The target was a DUF3303 domain-containing protein from Archaea.

Target sequence: MKFVTFINAYPDKYSDMFLLLKSMHVPDGISIISSYFIFGKPDAMVIFECGDESKALKFVETFAGVGDTETHVLVSVERI

Starting antibody Fv, with heavy (H:) and light (L:) chains each numbered sequentially: VH: QVQLKQSDAELVKPGASVKISCKASGYGFKNVLMHWVKQKPEQGLDWIGYIYPEEGITKYNEKFKDKVTLTADKSSSTASMHLNSLTSEDSAVYFCKRQDQTGTYWGQGTTLTVSS VL: DILMTQSHKFMSTSVGDRVSITCKASQDIKTLVAWYQQKPGRSPKVLIYSADFRNTGVPDRFTGSGSGTDFTLTISNVQSEDLTDYFCQQEYSYPLTFGVGTKLELK

A model of the two together, with the target as the first chain:
Amino acid sequence: MKFVTFINAYPDKYSDMFLLLKSMHVPDGISIISSYFIFGKPDAMVIFECGDESKALKFVETFAGVGDTETHVLVSVERI
Amino acid sequence: QVQLKQSDAELVKPGASVKISCKASGYGFKNVLMHWVKQKPEQGLDWIGYIYPEEGITKYNEKFKDKVTLTADKSSSTASMHLNSLTSEDSAVYFCKRQDQTGTYWGQGTTLTVSS
Amino acid sequence: DILMTQSHKFMSTSVGDRVSITCKASQDIKTLVAWYQQKPGRSPKVLIYSADFRNTGVPDRFTGSGSGTDFTLTISNVQSEDLTDYFCQQEYSYPLTFGVGTKLELK
Repeated sequence: MKFVTFINAYPDKYSDMFLLLKSMHVPDGISIISSYFIFGKPDAMVIFECGDESKALKFVETFAGVGDTETHVLVSVERI
Repeated sequence: QVQLKQSDAELVKPGASVKISCKASGYGFKNVLMHWVKQKPEQGLDWIGYIYPEEGITKYNEKFKDKVTLTADKSSSTASMHLNSLTSEDSAVYFCKRQDQTGTYWGQGTTLTVSS
Repeated sequence: DILMTQSHKFMSTSVGDRVSITCKASQDIKTLVAWYQQKPGRSPKVLIYSADFRNTGVPDRFTGSGSGTDFTLTISNVQSEDLTDYFCQQEYSYPLTFGVGTKLELK
């Protein structure tokens, strides 16, 4: 399954979020497809794959100390 | 595999300064945080700070901000910790540590003894 | 600073037993805790990330659990090489902080 997580950094946590995205440990079962800093809001996004929603939710907690997150499931337009 | 090799044990006098180094082998040195940790046998572990070598960005534990300066040399893949104004309270084992997608890696430790 | 409390400095067990080492955070840290093993004279070795993700090469007998403030490292079928020190560490916010450790001893 593919997911996108948007991250909006807490006040005074932007640099922590920045470095976390550049250097974070990625657990087994999670594959990062791409990640971006956003000019504007929200501050960043991560596109990733994993086998189930439970692992996805747990992975997203990586960002809990640096910002609010919003996660969506991605479904290919070509496969509907 | 990533390996972190630290400089040899140091015996120094109070009031002196010391540099403890940590050389990384493998790749990814400049794009990975290098953390430093202090361990005293009876008191457990204290996180000192980190350096992000690519941009030279540092963060320090408030307890150590006036004691420690962290630097990195990208060309030699070596992170260094400078401790100033040494006292007996600085006697400890100091570790460098990094974490990436392949795992968490610790240096072998550098024992610092501050003695008159 | 987030205080990480391991209430037992020492725990006694026997080879083949199940033992659980506990760690309590002074605030909600979600699952952002790691567990380390350290043998005398050696550097720490990570066992568990994110409360329950086992690091590569760590035996199945090591399991982590918990979220929020209460975390547990469980060792099933204790082996003689497991009779050493264990630390928790929070990865939620800076400064990063460690528990004081629990030494697992032969009963």

All structures and binding effects described here were predicted by computation, and none was measured.

Round 1 changed H:Tyr52 to Trp and H:Asp100 to Asn, and the variant severely underperformed the starting design in silico. In CDR-H2, the tyrosine had rested against target Leu19 and Lys22, while the CDR-H3 aspartate had a backbone hydrogen bond with target His25. The variant could not be placed reliably, so neither swap could be singled out.

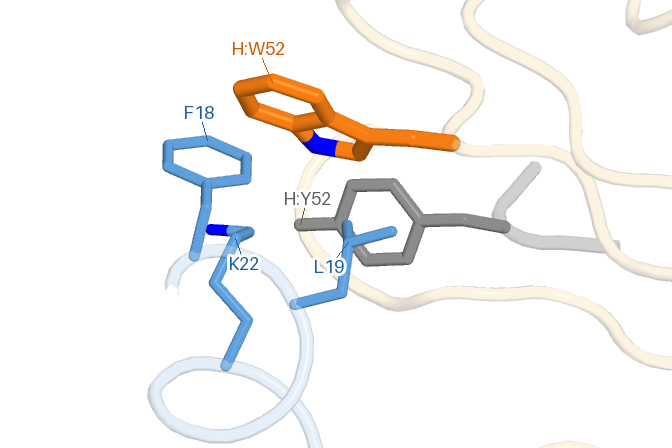
H:Tyr52 to Trp near target Phe18, Leu19 and Lys22, with the old side chain gray, the new one orange and the target blue. In every panel, a dashed line is a polar contact in that particular model; a bond that most other predictions lack is treated as absent in the text.

Round 2 changed H:Lys30 to Asp and H:Glu55 to Met, a pair the calculation favored. Position 30 in CDR-H1 had no lasting target contact with either residue. In CDR-H2, the glutamate had only grazed target Phe18, whereas methionine settled against it. A flexible, nonpolar side chain plausibly suited that ring better than a carboxylate, although the swaps were not tested separately. Both were carried forward in the new reference, the best design so far.

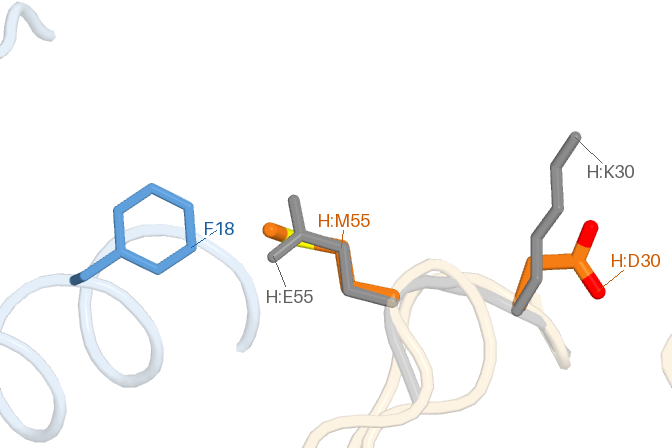
H:Glu55 to Met and H:Lys30 to Asp, shown with target Phe18.

Round 3 changed only H:Tyr50 to Trp, which was expected to hurt badly. This CDR-H2 tyrosine had lain against target Leu19, and with tryptophan no dependable binding arrangement emerged. The larger ring may not have fitted the space beside that helix.

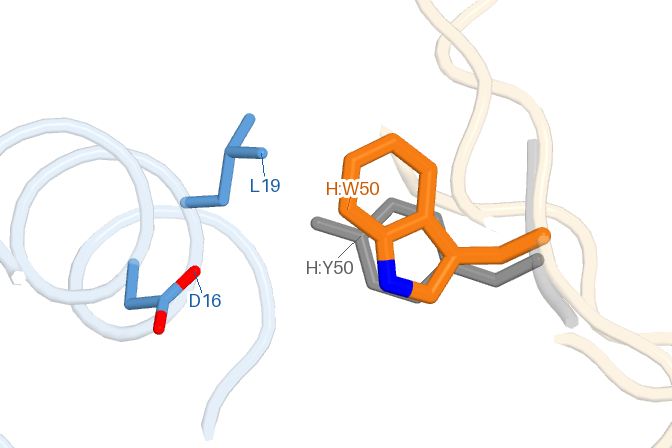
H:Tyr50 to Trp beside target Asp16 and Leu19.

In round 4, L:Leu32 to Trp and L:Ser93 to Asp were strongly disfavored by the calculation. The CDR-L1 leucine had sat against target Glu61 and Thr62, and the CDR-L3 serine had brushed target Lys13. The variant's position was uncertain, leaving crowding by tryptophan as just one possible cause.

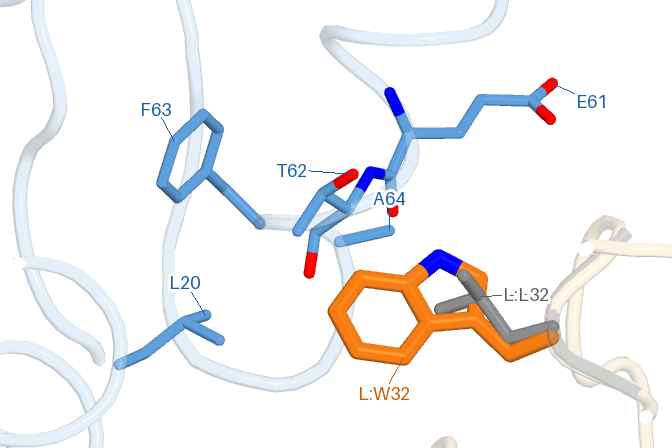
L:Leu32 to Trp, overlaid on the earlier pose, with target Leu20, Glu61, Thr62, Phe63 and Ala64.

Round 5 combined H:Tyr52 to Leu with H:Asp100 to Arg and heavily underperformed the reference in silico. Leucine removed the ring that met target Leu19 and Lys22, while arginine reversed a charge that now only skirted target His25. With no trustworthy model of the complex, either could have been responsible.

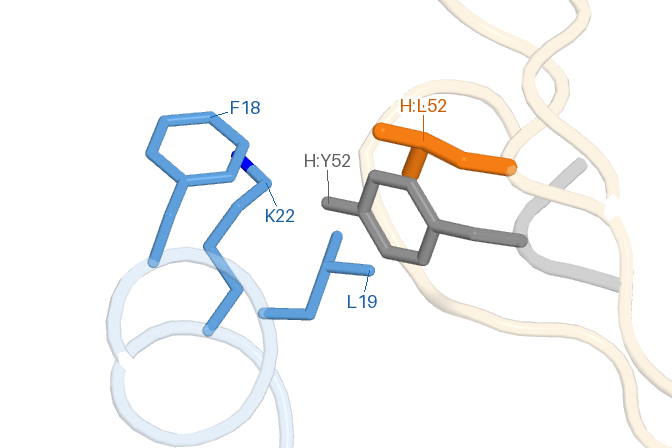
H:Tyr52 to Leu near target Phe18, Leu19 and Lys22.

Round 6 changed H:Asn31 to Asp and L:Asp52 to Ser, which together were expected to hurt. In CDR-H1, a glancing approach to target Lys22 and Ser23 became close contact and a salt bridge with Lys22. In CDR-L2, however, serine gave up the salt bridge to target Lys58, and L:Thr31 lost its contact with that lysine. The hold on Lys58 may have been worth more than the new charge pair, even with added contacts from H:Tyr52 to target Phe18 and H:Gln99 to target His25.

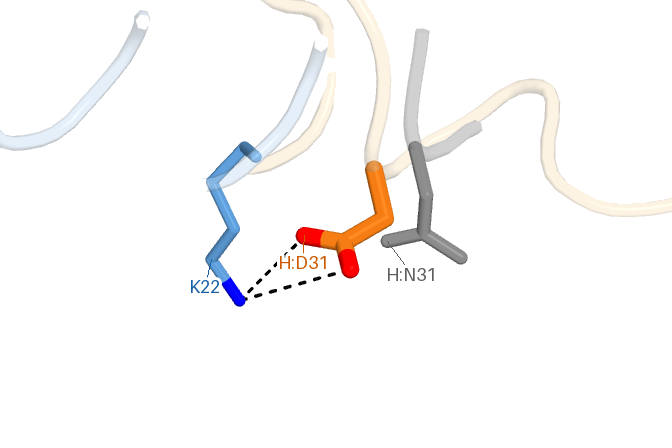
H:Asn31 to Asp beside target Lys22.

For round 7, L:Ser50 to Asp and L:Tyr92 to Ala, the calculation was sharply unfavorable. The CDR-L2 serine had a backbone hydrogen bond with target Lys58, and the CDR-L3 tyrosine had covered target Ala64 and Gly65. Alanine could hardly replace that broad surface, but the variant's placement was too uncertain to confirm this explanation.

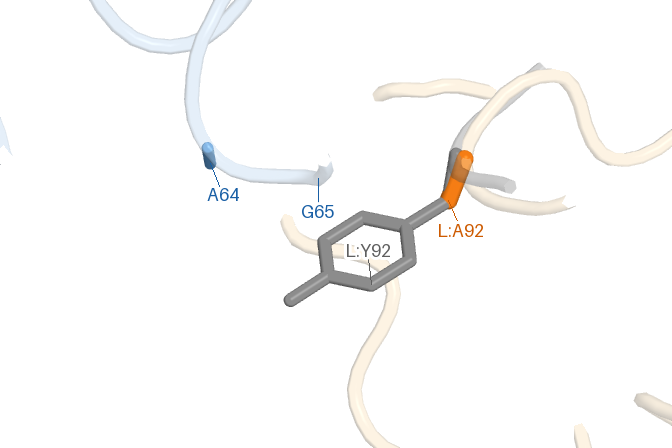
L:Tyr92 to Ala, overlaid on the earlier pose, with target Ala64 and Gly65.

Round 8 paired H:Tyr52 to Asn with L:Phe53 to Ile and underperformed by a wide margin in silico. It removed one ring from target Leu19 and Lys22 and another, in CDR-L2, from target Pro27 and Lys58. No convincing complex was found. Trp, Leu and Asn at H:52 had now all accompanied large setbacks, suggesting a preference for tyrosine, though each came with another swap.

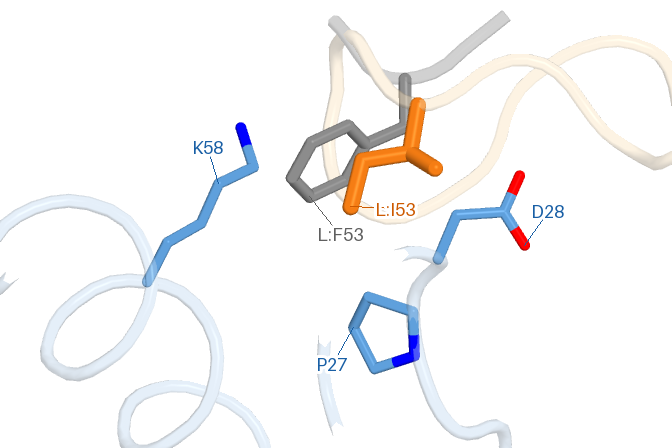
L:Phe53 to Ile near target Pro27, Asp28 and Lys58.

Round 9 changed H:Ile57 to Phe and L:Tyr49 to Trp, and the calculation disfavored it. The CDR-H2 isoleucine had fitted against target Leu19, whereas phenylalanine only skimmed Phe18 and Leu19. At framework position L:49, tryptophan extended the contact with target His25 to Val26 and Pro27. L:Asp52 drew closer to target Lys58, but L:Thr31 lost that lysine and its hydrogen bond to target Glu61, and L:Leu32 also left Glu61. Gains on the loop apparently came at the helix's expense.

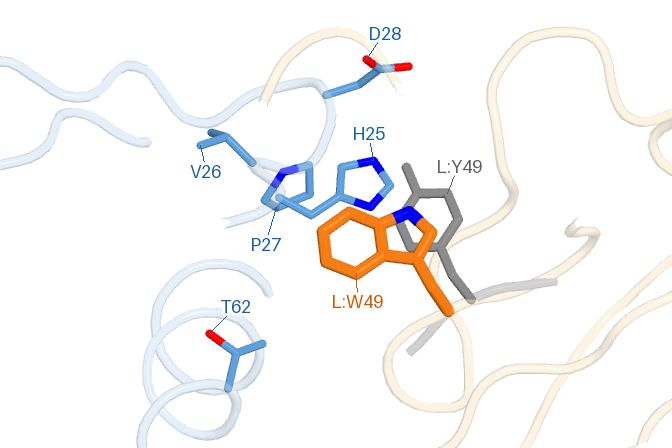
L:Tyr49 to Trp with target His25, Val26, Pro27, Asp28 and Thr62.

In round 10, H:Gly103 to Asp and L:Tyr49 to Ser made little difference in silico, and the reference stayed. The CDR-H3 position remained at the fringe of target His25, while serine lost the tyrosine's contact with that histidine. The contact therefore seemed dispensable, unless the aspartate compensated.

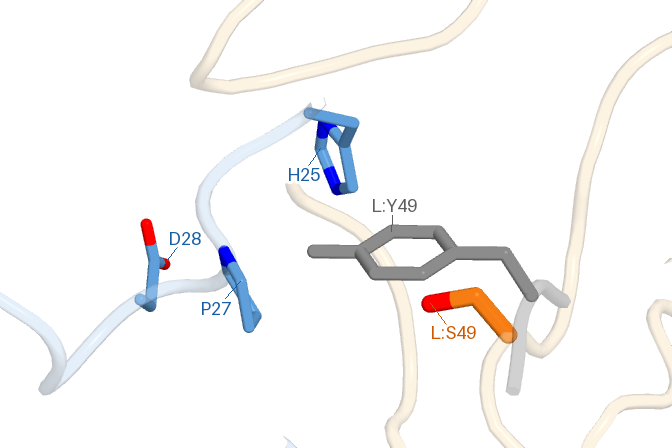
L:Tyr49 to Ser near target His25, Pro27 and Asp28.

Round 11 joined H:Asp100 to Leu with L:Tyr49 to Trp and underperformed in silico. Leucine made only faint contact with target Met24 and His25. Tryptophan again spanned target His25 to Pro27, now with a hydrogen bond to His25. H:Gln99 and H:Gln101 added hydrogen bonds to that loop, and H:Tyr52 reached target Phe18. Yet L:Thr31 and L:Leu32 lost the same contacts as in round 9, suggesting that the shared tryptophan shifted CDR-L1 off the helix.

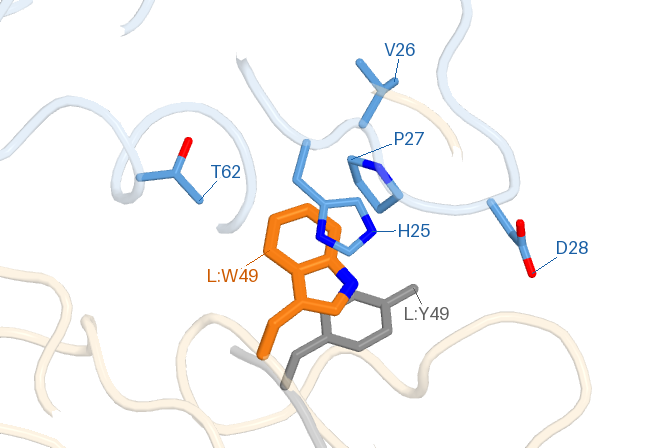
L:Tyr49 to Trp alongside target His25, Val26, Pro27, Asp28 and Thr62.

Round 12 changed H:Tyr50 to Trp and H:Asp100 to Glu, a combination expected to hurt greatly. The original residues had met target Leu19 and, marginally, His25, but the variant had no reliable placement. Since this tryptophan alone had sufficed for a similar result in round 3, little could be learned about the glutamate.

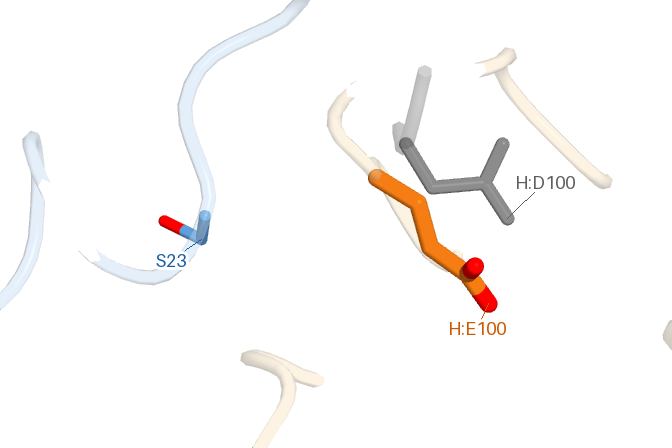
H:Asp100 to Glu near target Ser23.

Round 13 made one swap, L:Phe53 to Asp, and outperformed the reference in silico. Phenylalanine had leaned on target Pro27 and Lys58, and aspartate retained only the Pro27 contact. Elsewhere, H:Leu33 gained contact with target Ser23, while H:Gln99 lost contact with His25. A negative charge near Lys58 may have helped, although this model showed no salt bridge from the new residue. The variant became the reference.

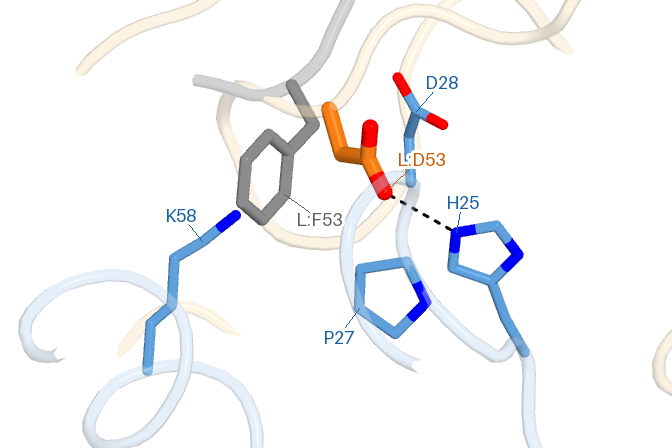
L:Phe53 to Asp with target His25, Pro27, Asp28 and Lys58.

Round 14 changed L:Tyr94 to Leu, which the calculation disfavored. The CDR-L3 tyrosine had rested on target Asp16, which the shorter leucine scarcely reached. L:Asp53 also came close to target Asp28, a potentially repulsive pairing.

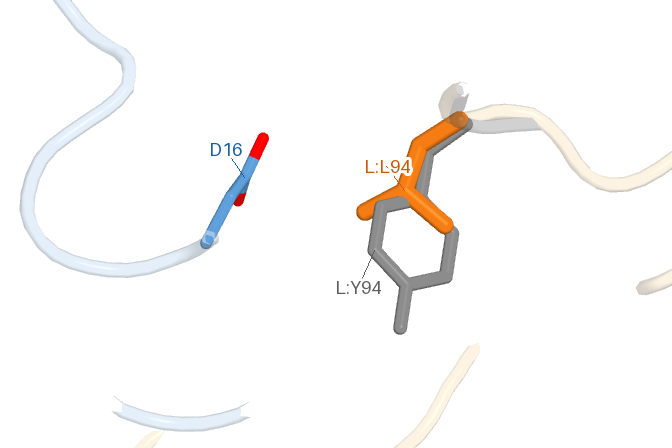
L:Tyr94 to Leu beside target Asp16.

Round 15 combined L:Tyr94 to Leu with L:Pro95 to Arg and greatly outperformed the reference in silico. Leucine now nestled against both target Asp16 and Leu19, and H:Leu33 gained a backbone hydrogen bond with target Ser23. Neither proline nor arginine had lasting target contact, yet that swap was the only difference from round 14. Replacing the rigid proline perhaps let CDR-L3 reposition the leucine. Both swaps were kept.

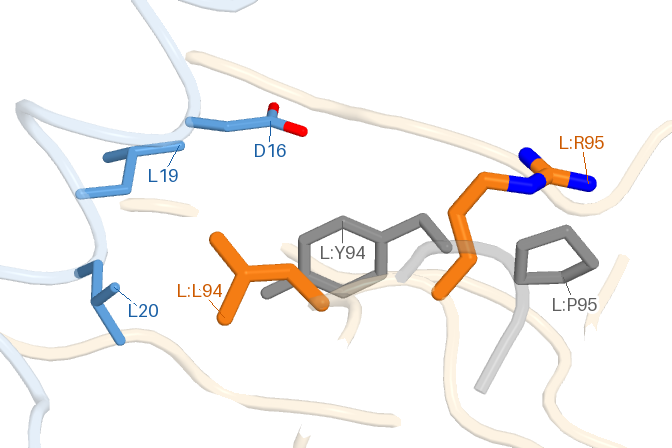
L:Tyr94 to Leu and L:Pro95 to Arg, with the old binder overlaid on the new pose, near target Asp16, Leu19 and Leu20.

The round 15 design was the best overall, with a confidently modelled interface and a large predicted advantage over the start. It carried H:Lys30 to Asp, H:Glu55 to Met, L:Phe53 to Asp, L:Tyr94 to Leu and L:Pro95 to Arg.

Final sequence: VH: QVQLKQSDAELVKPGASVKISCKASGYGFDNVLMHWVKQKPEQGLDWIGYIYPEMGITKYNEKFKDKVTLTADKSSSTASMHLNSLTSEDSAVYFCKRQDQTGTYWGQGTTLTVSS VL: DILMTQSHKFMSTSVGDRVSITCKASQDIKTLVAWYQQKPGRSPKVLIYSADDRNTGVPDRFTGSGSGTDFTLTISNVQSEDLTDYFCQQEYSLRLTFGVGTKLELK

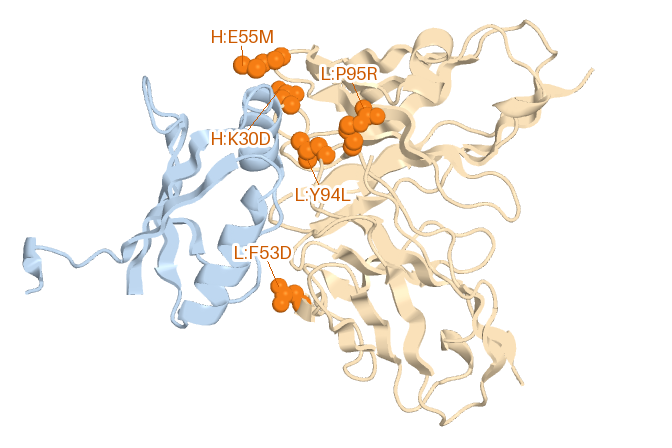
The whole final complex, with the target pale blue, the binder pale orange and side chains that differ from the start as orange spheres.

Overall, the predictions favored a close, largely nonpolar fit around target Phe18 and Leu19, supplied by H:Leu33, H:Tyr50, H:Tyr52, H:Met55 and H:Ile57. L:Leu94 joined them, but was favored only alongside L:Arg95. At target Lys58 the calculations preferred acidic partners, with L:Asp52 and L:Asp53 both forming salt bridges in the final model. They also supported keeping L:Thr31 hydrogen bonded to target Glu61, L:Leu32 beside it, and the L:Tyr92 ring over target Ala64 and Gly65.

The clearest swap to avoid was H:Tyr50 to Trp. Paired swaps also cautioned against replacing H:Tyr52, removing the L:Asp52 charge, or putting tryptophan at L:32 or L:49. Extra contact with the target's His25 loop brought no predicted benefit when it loosened the hold on Lys58 and Glu61.